The target was a cold shock domain-containing protein from a Chloroflexota bacterium.

Target sequence: MLSQRLALTEAVPWWSRARLGRRAVVSTSRRTASVPEGRIKKIIHDRGFGFVRADDGNEVFFHRTELSTVDFDALEEGQAVTFDVVNSPKGPRARNMKQTG

Starting antibody Fv, with its heavy (HC) and light (LC) chains each numbered sequentially: VH: DVQLQESGPSLVKPSQTLSLTCSVTGDSIIVRSWSWIRKFPGNRLEYMGYVTINGNTGYNPSLKSRISITRDTSKNQYYLDLNSVTTEDTATYYCANRNLEYWGQGTLVTVSA VL: DIVLTQSPATLSVTPGNSVSLSCRASQSVDEILHWYQQKSHESPRLLIKAADERDSGIPSRFSGSGSGTDFTLSINSVETEDFGMYFCQQDFQNVLTFGGGTKLEIK

Co-folded model of the target and the binder:
């Protein structure tokens, strides 16, 4: 139920700020909610990508490609989403992103 | 399910405007962004452009002076107009959503004198 | 524009064998590279998005890999319904571009 937002900003490329960091992802007591949740922090409309602030405090990159149920151009900052996190050479990124109620 | 269907003339004369319609069912066109794509003889695919949910458009620079993409929300349709066609515009034309996940069946348009 | 070069242009295979199709980008597209299948008289069908993510309903014999400029679509144990054209496509930057395609045909 409780979530912590931890925002750390550094002078790094936008995609490198979305790293699963020094703290291991610790499972919550709720086993049925294995899919990370968060809120859209930033949308770069003309480039087709953005960032999610995960409930664990990490920032995760997403591209419009991962939005099948809602159109990227309909997104607003602050909207709640669910997503999977995968590793990539430039850091963690979201997959199968869905808007939640 | 979202379904898209292209319609329009199969034959257009050089210098005329090619006009196509994409009819969309199973979803409202105002809540998604939509695309046009074409496939030339020889299997080369070209992205032509899109229209967003806000009505904004983006066009392939190679077509920018000739292309227009518009919508009619009351008919749940969006359109392609390609001006001043030549025989090099002969292709199969597809409508699709912006992420290119759902495509129409395609319609062959031949440009011939 | 980002040019996507697919090789080989044609690939002949006996059903049951495995194949790999190559797509090389003229500049990095990160992981924002997608694979489509187009069979005769059909529309393109999304197979793989974001380099390695199978679209819903795509059989597990299809897999993708790569990042940056070099990408591969692998088909493990080709089935007769797999013959047709395969295209890569980048959505890293406008204008969206497609590769020239690989034709997969029966040997």
């Amino acid at each position: 139920m409780l979530s912590q937002r931890l925002a750390l900003t550094e002078a790094v490329p936008w995609w490198s700020r979305a790293r699963l960091g020094r703290r291991a992802v610790v499972s919550t007591s709720r086993r049925t909610a294995s899919v990370p949740e968060g809120r859209i922090k930033k949308i770069i409309h003309d480039r087709g990508f953005g960032f999610v602030r995960a409930d664990d405090g990490n920032e995760v990159f997403f591209h419009r490609t991962e939005l099948s149920t809602v159109d990227f151009d309909a997104l607003e900052e602050g909207q709640a989403v669910t997503f999977d996190v995968v590793n990539s050479p430039k850091g963690p990124r979201a997959r199968n992103m869905k808007q939640t109620g | 399910d979202v379904q898209l269907q292209e319609s329009g003339p199969s034959l257009v004369k050089p210098s005329q405007t090619l006009s196509l319609t994409c009819s969309v069912t199973g979803d409202s066109i105002i809540v998604r962004s939509w695309s046009w794509i074409r496939k030339f003889p020889g299997n080369r695919l070209e992205y032509m452009g899109y229209v967003t949910i806000n009505g904004n458009t983006g066009y392939n620079p190679s077509l920018k002076s000739r292309i227009s993409i518009t919508r009619d929300t009351s008919k749940n349709q969006y359109y392609l107009d390609l001006n001043s066609v030549t025989t090099e515009d002969t292709a199969t034309y597809y409508c699709a959503n912006r992420n290119l996940e759902y495509w129409g069946q395609g319609t062959l348009v031949t440009v011939s004198a | 524009d980002i040019v996507l070069t697919q090789s080989p242009a044609t690939l002949s295979v006996t059903p049951g064998n495995s194949v790999s199709l190559s797509c090389r980008a003229s500049q990095s597209v990160d992981e924002i590279l997608h694979w489509y299948q187009q069979k005769s008289h059909e529309s393109p069908r999304l197979l793989i998005k974001a380099a390695d993510e199978r679209d819903s309903g795509i059989p597990s014999r299809f897999s993708g890999s790569g990042s940056g400029t070099d990408f591969t679509l692998s088909i493990n144990s080709v089935e007769t319904e797999d013959f047709g054209m395969y295209f890569c496509q980048q959505d890293f930057q406008n204008v969206l571009t497609f590769g020239g395609g690989t034709k997969l045909e029966i040997k």

All structures and outcomes were computed, and none was confirmed by experiment.

## Design 1

Swapping HC asparagine 99 to threonine and LC lysine 49 to proline made predicted binding far weaker than for the starting design. HC Asn99, in CDR-H3, had hydrogen-bonded to target Arg64 and the backbone of Leu67, while framework LC Lys49 had grazed target Thr65. The variant could not be placed reliably, leaving the cause uncertain.

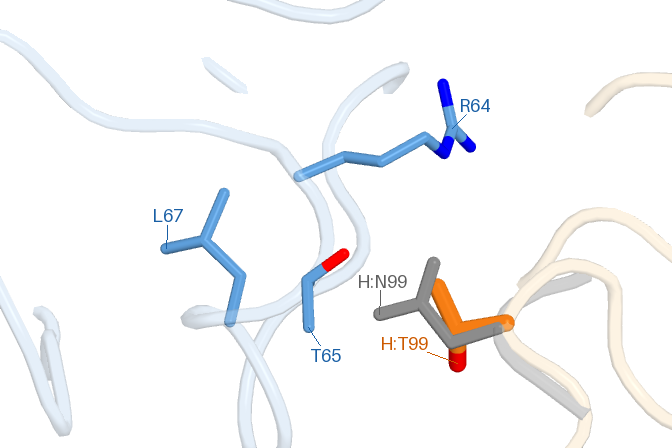
HC asparagine 99 (gray) to threonine (orange), overlaid on the earlier pose, with target Arg64, Thr65 and Leu67 (blue). The close-ups each come from a single predicted structure, whose polar contacts are dashed; only those that persist from model to model count as bonds in the text.

## Design 2

With HC asparagine 99 to tyrosine and HC glutamate 101 to aspartate, the design was predicted to bind far worse. HC Glu101 had hydrogen-bonded to target Ser68. No dependable pose emerged, but both replacements of HC Asn99 may have disrupted the hydrogen bonds of its small amide.

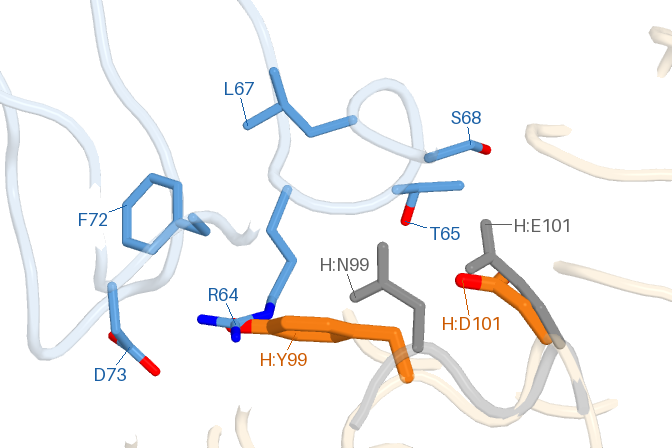
HC asparagine 99 to tyrosine and glutamate 101 to aspartate, overlaid near target Arg64, Leu67 and Ser68.

## Design 3

HC arginine 32 to tryptophan and LC phenylalanine 92 to tyrosine were together expected to help, and this design became the running best. In CDR-H1, the arginine had only brushed target residues 68 to 71, whereas tryptophan packed against Thr69, Val70 and Asp71. LC Tyr92, in CDR-L3, just reached target Arg47. The pose shifted and hydrogen bonds to target Ser68 and Asp73 disappeared, a cost the broad indole ring probably outweighed.

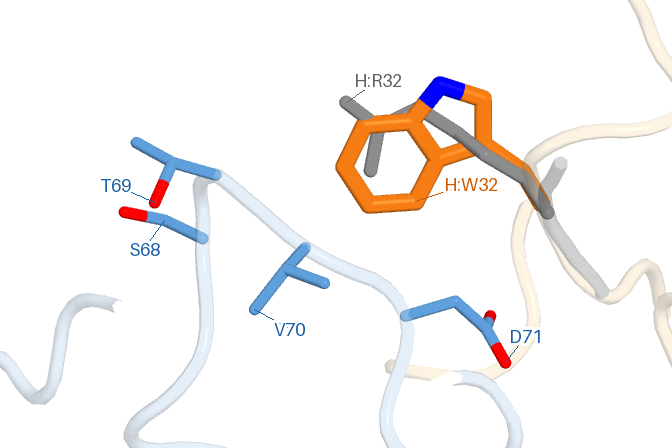
HC arginine 32 to tryptophan, with target Ser68 through Asp71.

## Design 4

The predicted effect of HC tryptophan 32 to glycine with LC glutamate 53 to methionine was strongly negative against the running best. Glycine gave up the ring's packing. In CDR-L2, methionine still lay against target Arg95 but could not keep glutamate's salt bridge, and LC Asp52 also lost its bridge to that arginine.

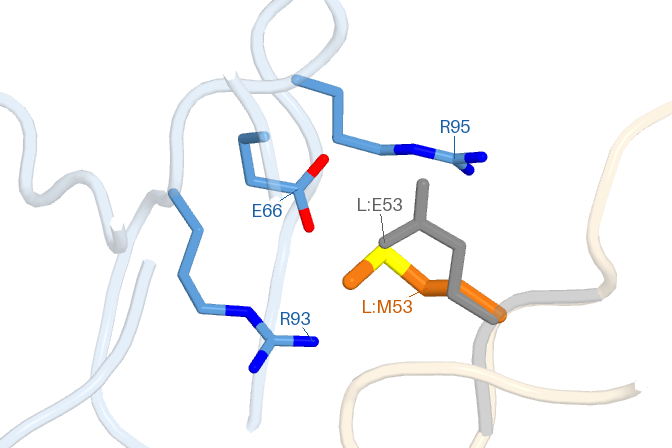
LC glutamate 53 to methionine, with target Glu66, Arg93 and Arg95.

## Design 5

HC isoleucine 29 to valine, paired with LC valine 95 to isoleucine, was expected to hurt. Neither position made much contact before or after. However, HC Trp32 lost its packing against target Thr69 and Val70, suggesting an indirect effect on CDR-H1.

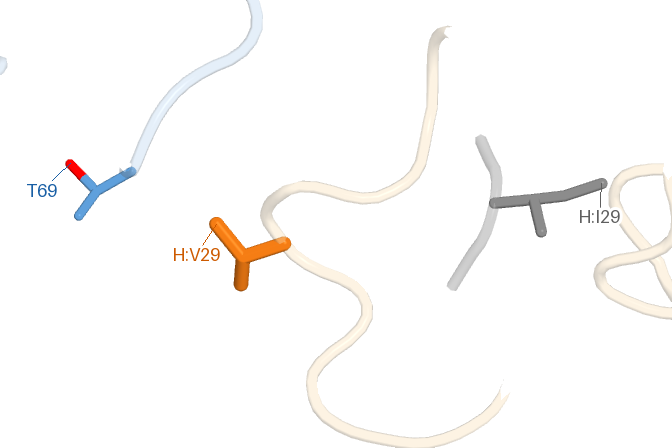
HC isoleucine 29 to valine, with target Thr69.

## Design 6

After HC tryptophan 32 to isoleucine and LC glutamate 53 to arginine, predicted binding was much weaker. The pose moved, and of the ring's partners isoleucine kept only target Asp71. LC Arg53 gained a salt bridge to target Glu66 and a hydrogen bond to Asn96, but put positive charge beside Arg95. The gains apparently did not offset that repulsion and the lost packing.

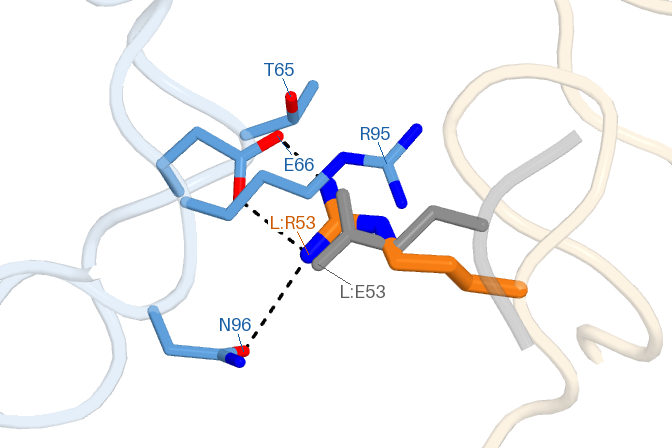
LC glutamate 53 to arginine, with target Glu66, Arg95 and Asn96.

## Design 7

The design carrying HC tryptophan 32 to arginine and LC glutamate 53 to tyrosine was predicted to bind much worse. HC Arg32 merely grazed target Asp71. Like methionine, tyrosine rested against target Arg95 without a salt bridge, suggesting that packing there could not substitute for charge.

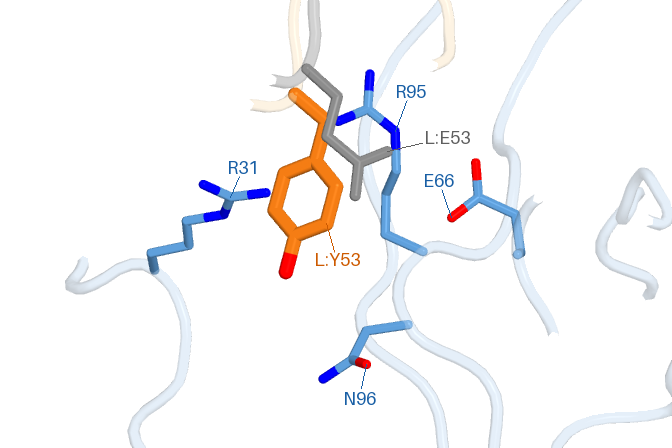
LC glutamate 53 to tyrosine, with target Glu66, Arg95 and Asn96.

## Design 8

HC tryptophan 32 to asparagine and LC glutamate 31 to histidine had a negative predicted effect. In a shifted pose, the CDR-L1 histidine kept contact with target Arg93 and added Phe61. The small asparagine, however, lost the tryptophan's packing, which may have mattered more.

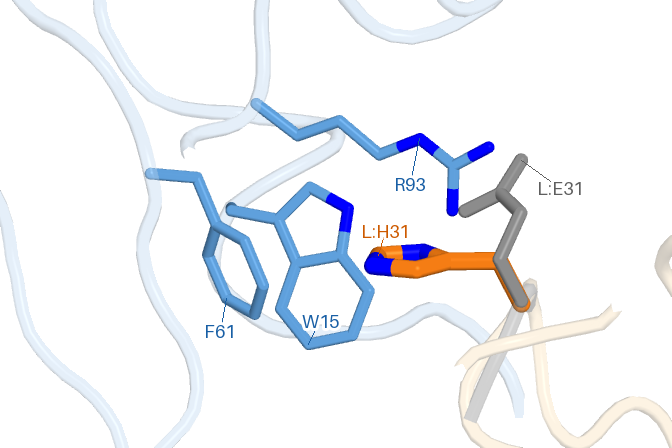
LC glutamate 31 to histidine, with target Trp15, Phe61 and Arg93.

## Design 9

Swapping HC serine 33 to leucine and LC tyrosine 92 to asparagine was expected to hurt greatly. HC Ser33 had hydrogen-bonded to target Asp71 through both backbone and side chain. Leucine is bulkier and has no hydroxyl, a plausible liability, although no trustworthy pose was available to show it.

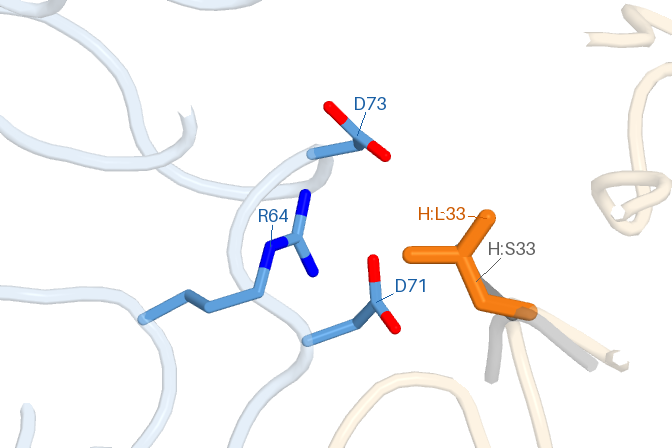
HC serine 33 to leucine, overlaid near target Arg64, Asp71 and Asp73.

## Design 10

With HC isoleucine 53 to tyrosine and LC glutamate 53 to tyrosine, predicted binding was far weaker. In CDR-H2, HC Tyr53 kept packing against target Asp73 and Ala74 but no longer Asp71. LC Tyr53 again lacked the salt bridge to target Arg95. Because HC Trp32 was retained, this strengthened the case for that bridge without isolating it.

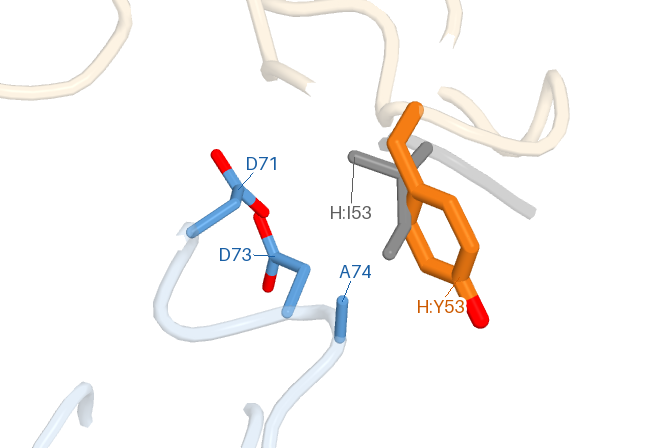
HC isoleucine 53 to tyrosine, with target Asp71, Asp73 and Ala74.

## Design 11

HC arginine 98 to lysine and LC aspartate 52 to asparagine had a large negative predicted effect. HC Arg98 had packed against target Arg64 despite their like charges, and LC Asp52 had formed salt bridges with target Arg93 and Arg95. The new pose was uncertain, but losing either the flat guanidinium group or the negative charge could have been responsible.

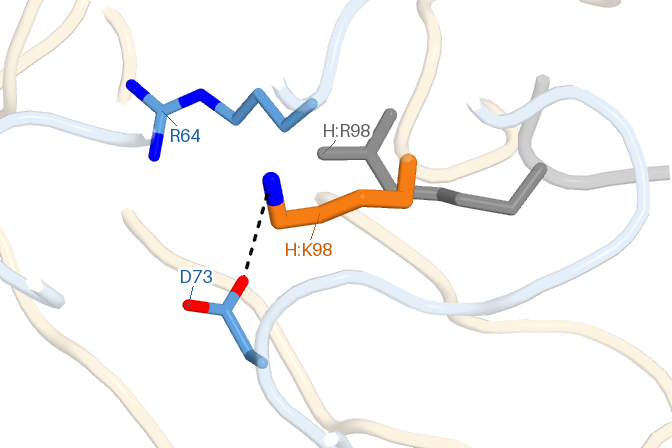
HC arginine 98 to lysine, with target Arg64 and Asp73.

## Design 12

Combining HC tryptophan 32 to arginine with HC glutamate 101 to aspartate gave a design predicted to bind worse. Arginine again made only glancing contact, and the shorter aspartate lost a faint touch on target Thr65. HC Asn99 and LC Lys49 also lost contacts with that threonine.

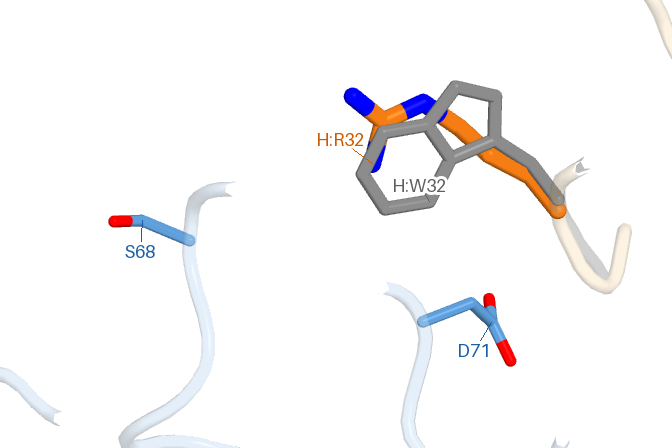
HC tryptophan 32 to arginine, with target Ser68 and Asp71.

## Design 13

HC asparagine 54 to alanine and LC asparagine 94 to phenylalanine weakened predicted binding. The asparagines had lightly touched target Asp73 and Asp46, respectively. Neither nonpolar replacement held a contact and the pose shifted, but such small losses did not clearly explain the result.

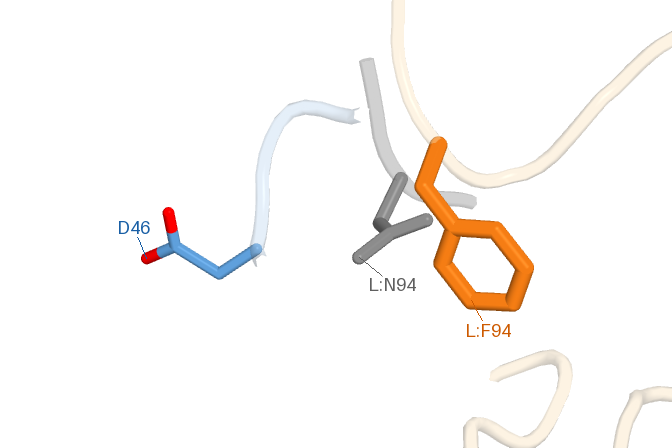
LC asparagine 94 to phenylalanine, with target Asp46.

## Design 14

With HC isoleucine 29 to valine and HC valine 31 to arginine, the design was predicted to bind better and became the running best. HC Val29 made no lasting contact, and HC Arg31 only skimmed target Thr69 and Asp71. Attraction to that aspartate was possible, but the contacts did not explain the gain.

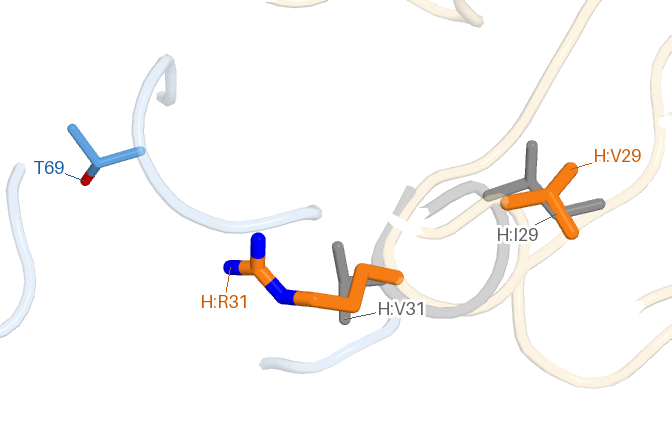
HC valine 31 to arginine and isoleucine 29 to valine, with target Thr69.

## Design 15

The predicted effect of HC glutamate 101 to asparagine with LC tyrosine 92 to tryptophan was positive, and both swaps entered the running best. LC Trp92 kept the tyrosine's backbone hydrogen bond to target Arg47 and added packing against Phe49 and Phe61. HC Asn101 had no stable contact, so the aromatic packing was the likelier cause. CDR-L1 also gained polar contacts with target Thr65, Ser88 and Arg93, while HC Asn99 lost one hydrogen bond.

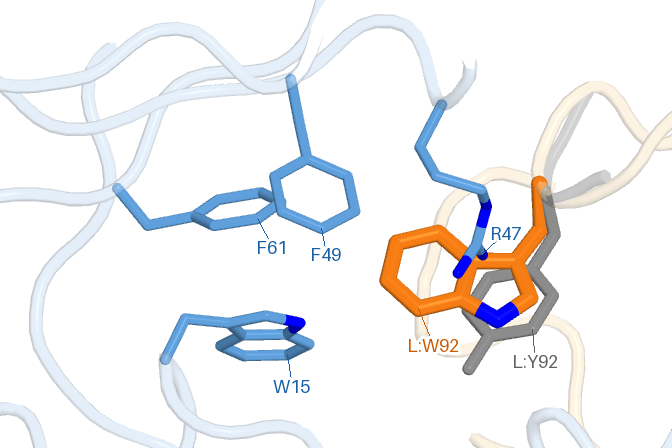
LC tyrosine 92 to tryptophan, with target Arg47, Phe49 and Phe61.

## Design 16

HC tryptophan 32 to arginine and LC isoleucine 32 to leucine were expected to hurt substantially. Leucine preserved the packing against target His63, whereas arginine again gave up that against target Thr69, Val70 and Asp71. Two CDR-L1 hydrogen bonds also disappeared, and a new salt bridge from HC Arg98 to target Asp73 apparently did not compensate.

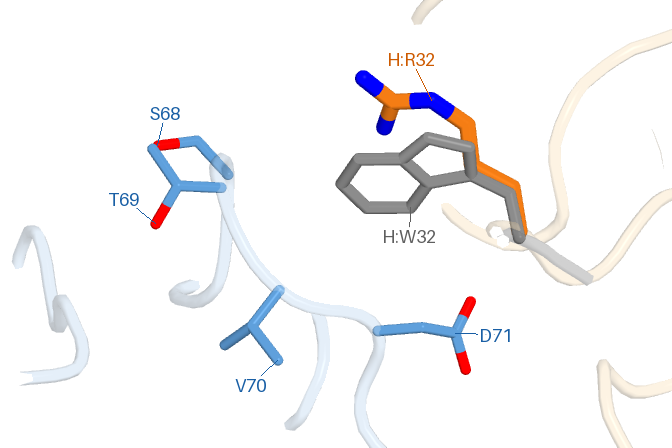
HC tryptophan 32 to arginine, with target Ser68 through Asp71.

## Overall result

Design 15 was the best, with predicted binding far stronger than at the start. It carried HC Val29, Arg31, Trp32 and Asn101, and LC Trp92.

Final sequence: VH: DVQLQESGPSLVKPSQTLSLTCSVTGDSVIRWSWSWIRKFPGNRLEYMGYVTINGNTGYNPSLKSRISITRDTSKNQYYLDLNSVTTEDTATYYCANRNLNYWGQGTLVTVSA VL: DIVLTQSPATLSVTPGNSVSLSCRASQSVDEILHWYQQKSHESPRLLIKAADERDSGIPSRFSGSGSGTDFTLSINSVETEDFGMYFCQQDWQNVLTFGGGTKLEIK

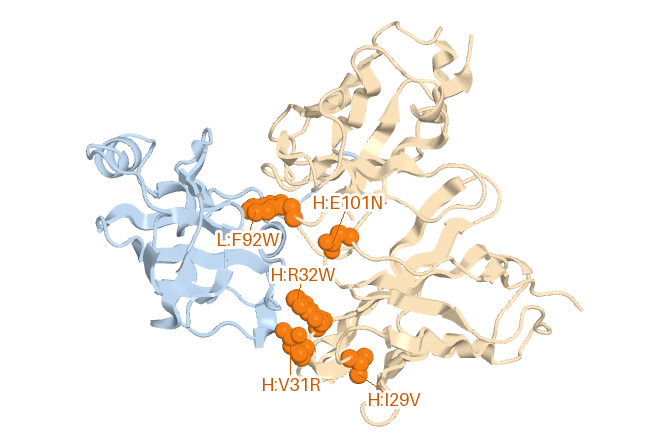
The final complex, with the target pale blue, the binder pale orange and changed side chains as orange spheres.

The predictions favored large aromatic side chains at two sites: HC Trp32 against target Thr69 to Asp71, and LC Trp92 against target Phe49 and Phe61. They also favored keeping acidic residues at LC 30, 31, 52 and 53, facing target Lys90, Arg93 and Arg95. Small polar HC Ser33 and Asn99 supplied hydrogen bonds, while HC Ile53 and Arg98 added packing.

Because swaps came in pairs, each preference remained an inference. On that basis, the predictions argued against replacing HC Trp32, neutralizing or reversing the CDR-L2 charges, and disturbing the hydrogen bonds of HC Ser33 and Asn99.